The target is a DUF4296 domain-containing protein from Fodinibius.

Target sequence: MKWLSLLIFLLLLSTSSCSENPSKPDQLIKEDKYIDLMVELQLVRSYGETNSLDSLTVDSLTDEIFQKYETTDSVFVQSHNYYQQFPEKQLSRIEKAIERLKMDQVSDTTKQDTTTN

Starting minibinder: DENEIIFNFFAPLIKKLMKEAKELAKSGGGKKSAEIKKILKKAKKLKKASKKFKAAAKEYVSSPSYKRMRKRQ

Computed backbone of the complex, before any changes:
Amino acid sequence: MKWLSLLIFLLLLSTSSCSENPSKPDQLIKEDKYIDLMVELQLVRSYGETNSLDSLTVDSLTDEIFQKYETTDSVFVQSHNYYQQFPEKQLSRIEKAIERLKMDQVSDTTKQDTTTN
Amino acid sequence: DENEIIFNFFAPLIKKLMKEAKELAKSGGGKKSAEIKKILKKAKKLKKASKKFKAAAKEYVSSPSYKRMRKRQ
Repeated sequence: MKWLSLLIFLLLLSTSSCSENPSKPDQLIKEDKYIDLMVELQLVRSYGETNSLDSLTVDSLTDEIFQKYETTDSVFVQSHNYYQQFPEKQLSRIEKAIERLKMDQVSDTTKQDTTTN
Repeated sequence: DENEIIFNFFAPLIKKLMKEAKELAKSGGGKKSAEIKKILKKAKKLKKASKKFKAAAKEYVSSPSYKRMRKRQ
């Protein structure tokens, strides 16, 4: 019965409403800005650990970063929880963060030729 | 716990993937081995990238460029 196969196929199509898009937070930080925040926050952590800074100082530096990027810790955590639900893309974001760290170092060590700051 | 998320970006995701692989191994009885391998490969790549990220940041904060930036602040 060909029409019965069509009905079964149509039923399968209606069950494909399992679009499992994770809920975006209302204030999702844009991906490029989110990557910059990952870099900045990791730098504060490494700086605090290397220099044995107390937690109050690290918190102050962290607040300065969130203010600079016009966001909050709560909005960052919500955005992070969203982005981490995509492991392959999160891997790509980590790789971009690493590249930004390396580019900043290389740029500083080679800029002596042309800059008059 | 929010501080842990802010300063340990990748640990929760790696732990979640390892837990998913463990649960799949318990329920699948071996039929899920290819799916388990994909999950473990993702976790391994994330762990390796997380180590590289932390190492790059540690190197940068010890660099002259970062020390100059901190002194300008």

Every structure and outcome here is a computed prediction, untested by experiment.

## Positions 9 and 52

What do F9Y and K52R do to the starting binder, our first incumbent? Predicted affinity hardly moves. Y9 keeps most of phenylalanine's contacts, losing the target's L41 but adding a backbone hydrogen bond to Q84. R52 forms a salt bridge with target E95, though the like charge of nearby K102 may offset it.

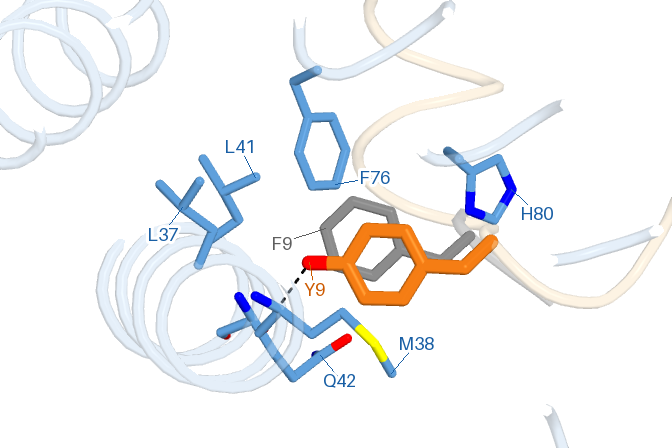
F9Y near target M38, L41 and H80, with the old side chain gray, the new one orange and target residues blue. The close-ups each come from a single predicted structure, whose polar contacts are dashed; the text goes by what most predictions agree on, which may be fewer bonds.

## Positions 7, 13 and 56

How about F7V, L13A and A56E? This mutant is predicted to bind about as well as the incumbent. V7 loses a backbone hydrogen bond to target R45, A13 gives up target P87 and Q90, and E56 stays against target L101. The larger side chains at 7 and 13 seem dispensable in this combination.

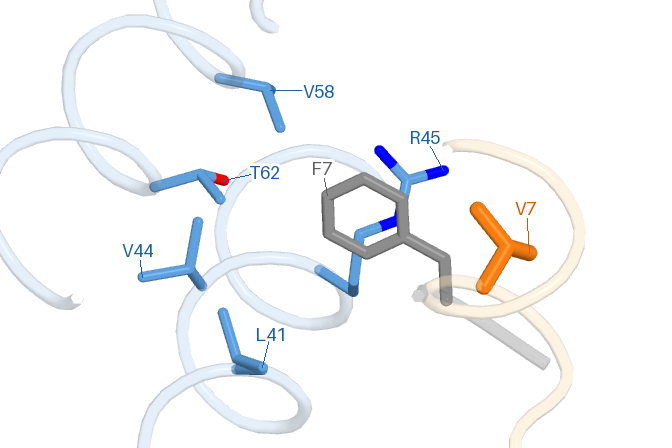
F7V beside target R45 and V58.

## Position 45

Does K45Y make a difference? Predicted binding is essentially unchanged. Tyrosine's ring rests against the target's L91 as lysine did, suggesting that either can cover this leucine.

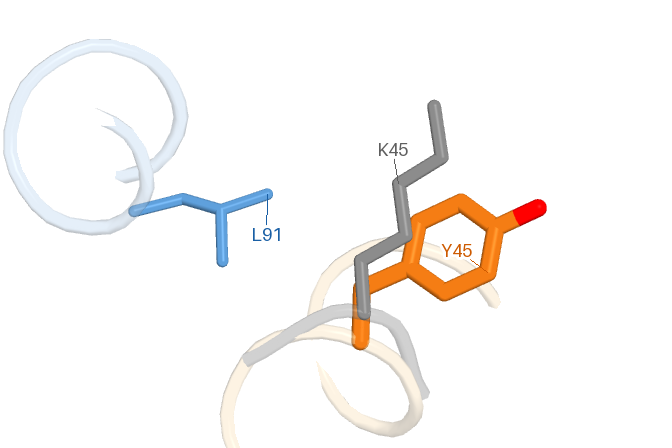
K45Y beside target L91.

## Positions 6, 53 and 58

What happens with I6T, F53A and K58A? Predicted affinity decreases. F53, on the binder's third helix, lies in a largely hydrophobic target patch including M38, V39, I94, I98 and L101, where alanine reaches only I98. T6 also loses target L41 and F66, while position 58 only grazes the target either way. Lost hydrophobic packing is the likely cost, at 53, 6 or both.

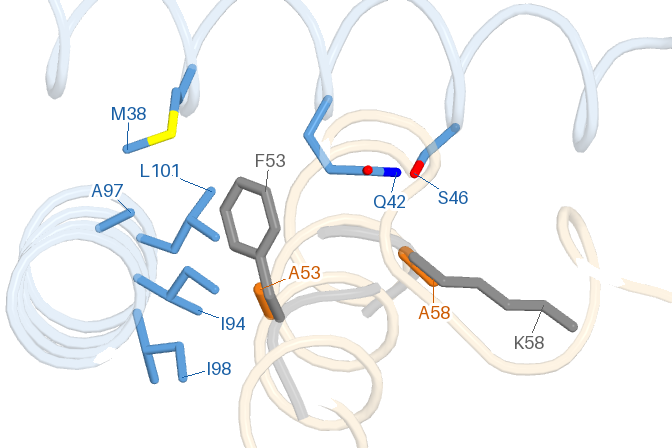
F53A and K58A with target M38, S46, I98 and L101.

## Position 57

What does A57W do alone? The mutant is predicted to bind far worse. Alanine sits against the target's Q42, and with tryptophan the binder can no longer be placed reliably. The bulky ring probably has no room there.

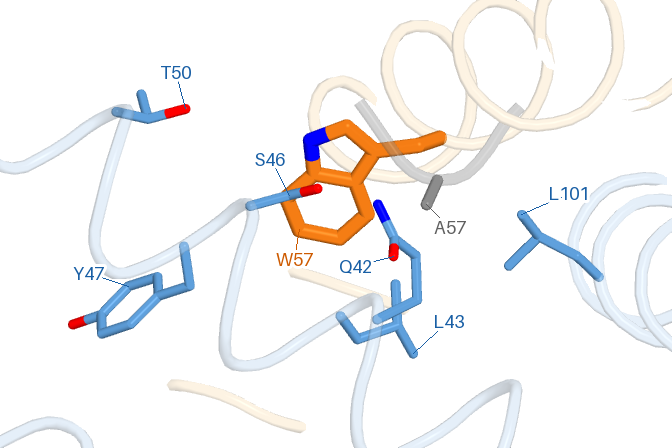
A57W near target Q42, L43 and S46.

## Positions 13, 54 and 65

How do L13T, K54N and S65Y fare? Together they decrease predicted affinity. T13 trades leucine's packing against target Q84, P87 and Q90 for a hydrogen bond to Q84, and N54 gains one to target Q42. Y65 still touches target D108, but the binder's R68 loses its salt bridge there. Similar losses were tolerated in the L13A mutant, so the contacts offer no clear cause.

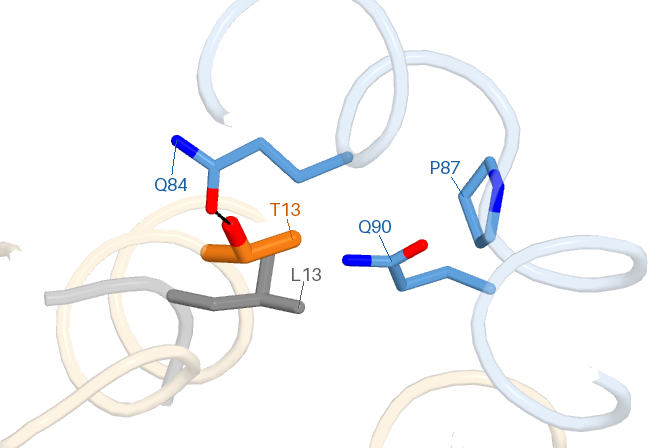
L13T beside target Q84, P87 and Q90.

## Positions 9 and 49

What if F9V is paired with A49W? The pair is predicted to bind worse. The short, branched valine keeps target F76 and H80 but misses M38 and L41. W49 extends beyond alanine's contact with target I94 to E95 and I98. Either lost reach at 9 or crowding at 49 could be responsible.

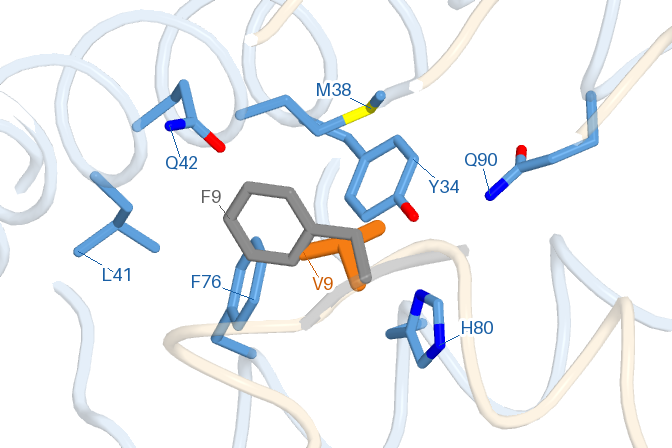
F9V among target M38, L41, F76 and H80.

## Positions 6, 53 and 57

Where do I6V, F53M and A57E lead? Predicted affinity goes down. V6 has no steady contact, and M53 retains only Q42 and I98 of phenylalanine's target patch. E57 adds a hydrogen bond to Q42, while the binder's F9 and F10 lose contacts. Thinner hydrophobic packing is a plausible explanation, though no mutation is isolated.

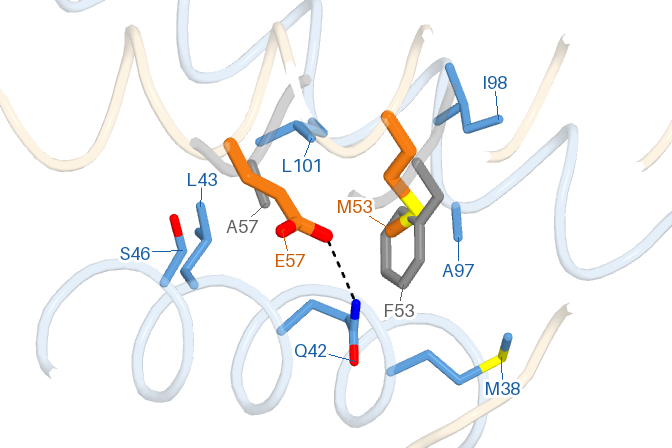
F53M and A57E near target Q42, S46 and I98.

## Position 9

And F9M by itself? It is predicted to bind better and becomes the incumbent. Methionine keeps target M38 and the backbone hydrogen bond to H80 while releasing L41 and F76. The binder's I6 now reaches that F76, and its F10 reaches H80, so the flexible side chain may let its neighbors settle closer.

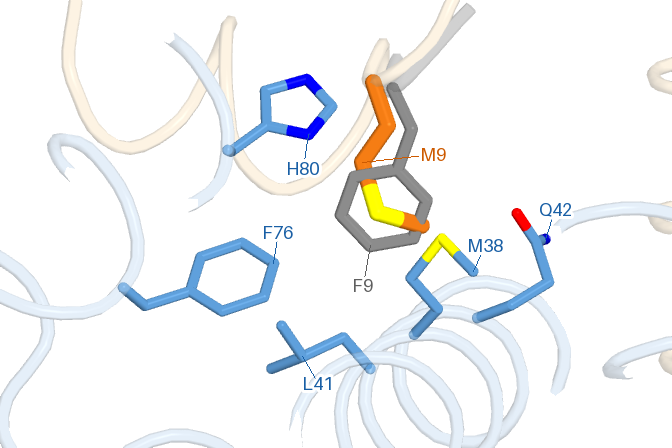
F9M among target M38, F76 and H80.

## Positions 9 and 58

What do M9Q and K58L do to this new incumbent? Predicted affinity stays about level, so M9 remains. Glutamine hydrogen-bonds to the backbone of target M38, and L58 meets target T50. These gains may balance the loss of the contacts that binder I6 and F10 had just acquired.

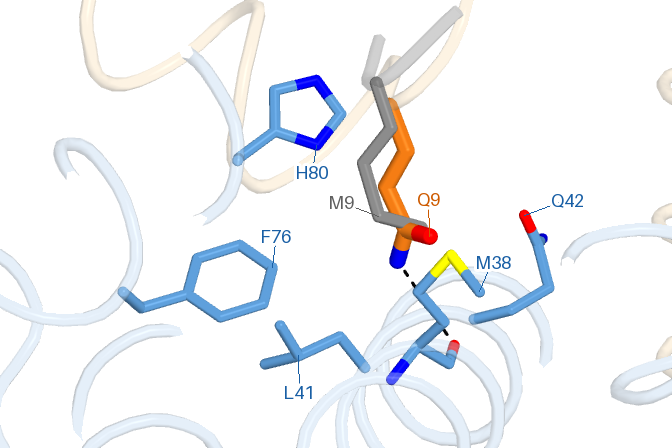
M9Q near target M38 and H80.

## Positions 2, 13 and 42

How does a mutant with E2A, L13Y and K42R compare? It is predicted to bind worse. A2 removes a like charge beside target D73, and R42 makes a salt bridge with target E88, both seemingly helpful. But Y13 loses target Q90, and the binder's first helix loses packing through I6 and F7, which may outweigh those gains.

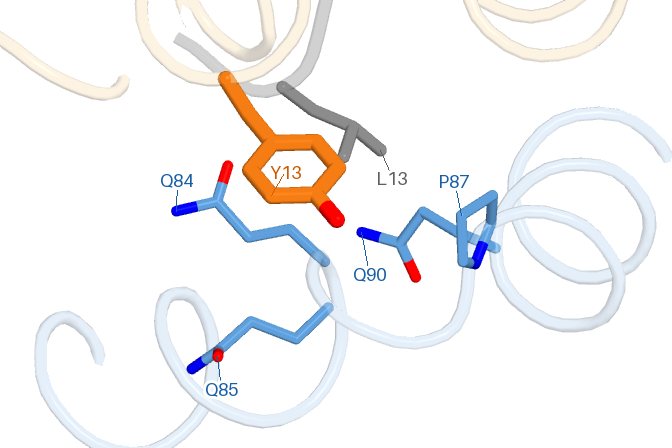
L13Y beside target Q84, P87 and Q90.

## Positions 7 and 42

What comes of F7K with K42M? Predicted affinity increases, and both join the incumbent. K7 keeps the backbone hydrogen bond to target R45 but sheds the ring's packing against R45 and V58. M42 lies against target P87 and E88, which lysine only brushed. That closer fit may supply the gain, although neither mutation is tested alone.

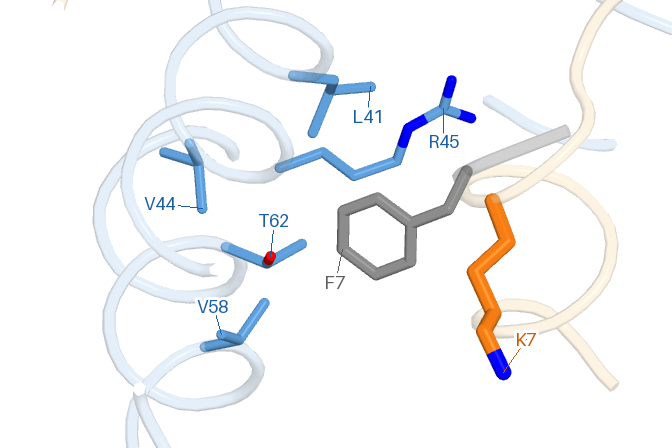
F7K beside target R45 and V58.

## Position 60

Does Y60N shift the balance? Predicted binding is much the same, and Y60 stays. Asparagine loses target D104 but still touches L43, L101 and Q105. Its new hydrogen bond to the L101 backbone perhaps compensates for the missing ring.

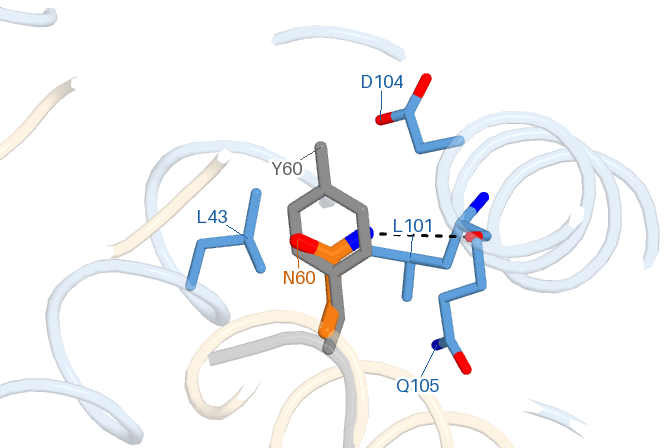
Y60N among target L43, L101, D104 and Q105.

## Positions 16, 54 and 67

What about replacing lysines with K16R, K54E and K67Q? The mutant is predicted to bind better and takes over as incumbent. K16 had no steady contact, whereas arginine hydrogen-bonds to the backbone of target Q84. Position 54 swaps one like-charged target neighbor, R45, for another, E49, and Q67 only skims the surface. R16 offers the clearest new interaction, but the credit belongs to the set.

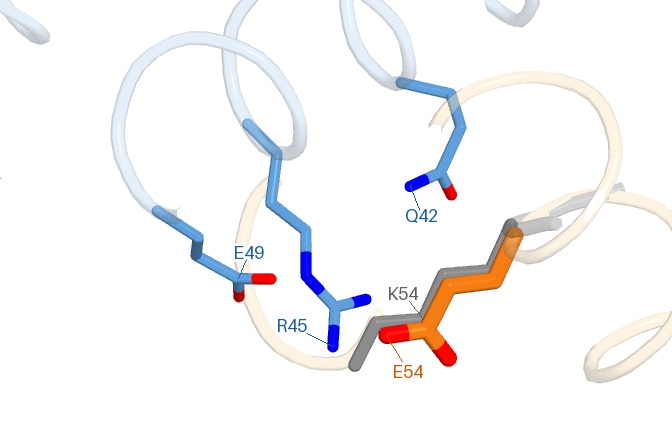
K54E near target Q42, R45 and E49.

## Positions 2 and 3

How do E2M and N3R play out? Predicted affinity increases, and both are carried forward. M2 removes a negative charge beside target D73 and nestles against F66. R3 forms a salt bridge with target D59, which asparagine scarcely reached, and lies along S55 and V58. Better charge matching and added packing probably help anchor the first helix.

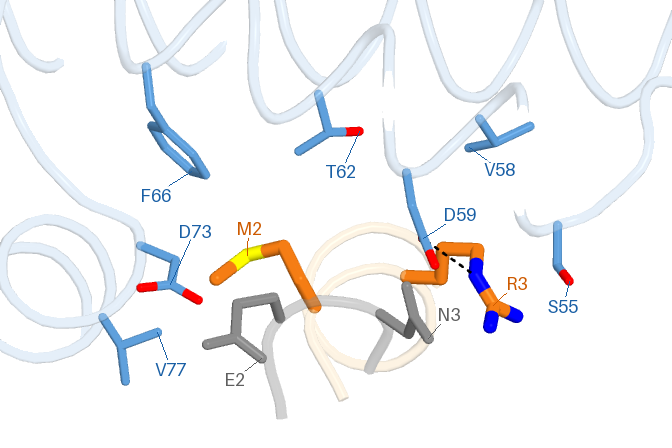
E2M and N3R with target V58, D59, F66 and D73.

## Position 69

What is the effect of M69R? There is little change in predicted affinity, so the incumbent stands. Methionine had no stable partner, while arginine makes salt bridges with target E40 and D104. Binder Y60 and S65 lose interactions with target D108, however, possibly cancelling the benefit.

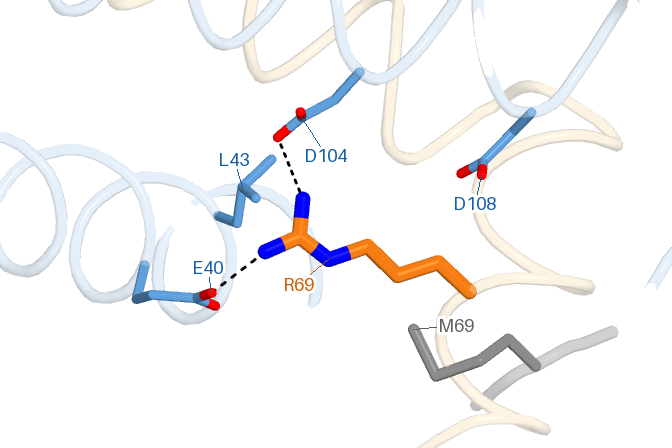
M69R near target E40 and D104, with the old binder overlaid on the new pose.

## Positions 6, 60 and 69

What if I6M accompanies Y60N and M69R? This combination is predicted to bind worse. M6 adds contact with target V44, N60 hydrogen-bonds to target L101 and D104 but loses D108, and R69 pairs with D104. These contacts do not explain the decline. Y60N and M69R were each neutral alone, so suspicion falls on I6M or on the combination.

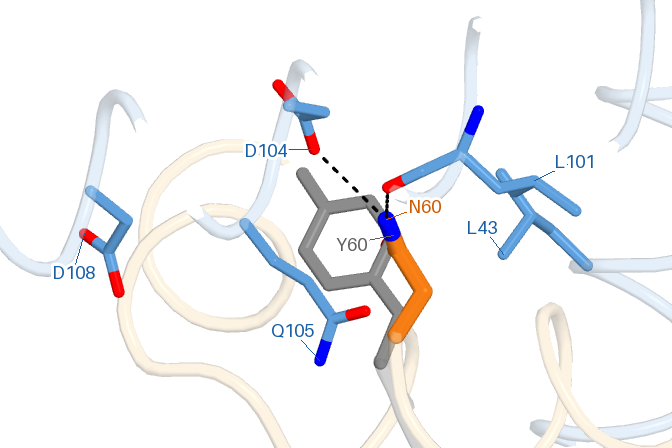
Y60N near target L101, D104 and D108.

## The resulting design

The best design carries E2M, N3R, F7K, F9M, K16R, K42M, K54E and K67Q, and is predicted to bind far better than the start, with a confidently modelled interface.

Final sequence: DMREIIKNMFAPLIKRLMKEAKELAKSGGGKKSAEIKKILKMAKKLKKASKKFEAAAKEYVSSPSYQRMRKRQ

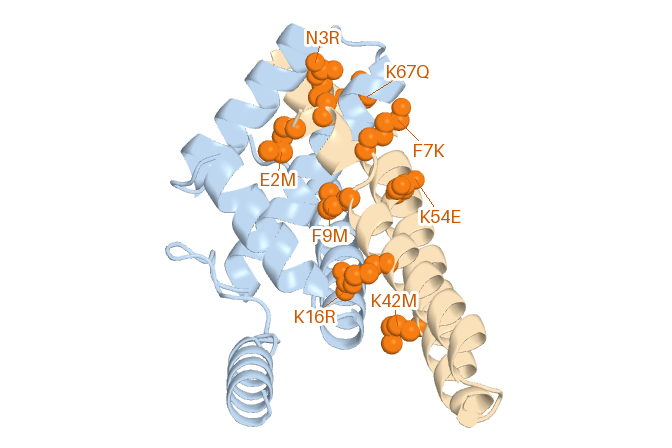
The final complex, with the target pale blue, the binder pale orange and mutated side chains as orange spheres.

## What this target wants

The predictions favor a hydrophobic center, with binder F53 against target M38, V39, I98 and L101, supported by binder F10 and I6. Position 57, facing target Q42, appears to need a small side chain. At 9, methionine beats phenylalanine, and a glutamine mutant keeps pace, suggesting that a long, flexible side chain suits the site beside target M38 and H80. Position 60 accepts tyrosine or asparagine.

Around that center, the favored mutations arrive in groups. They place methionines at 2 and 42 against target F66 and P87 respectively, and arginines at 3 and 16 against target D59 and the Q84 backbone. In the final model, binder E54 also pairs with target R45.

The predictions argue most strongly against tryptophan at 57. Every mutant replacing I6 or F53 also fares worse, though always with other mutations present. Avoid relying on extra salt bridges or hydrogen bonds alone, since several appear here without any increase in predicted affinity.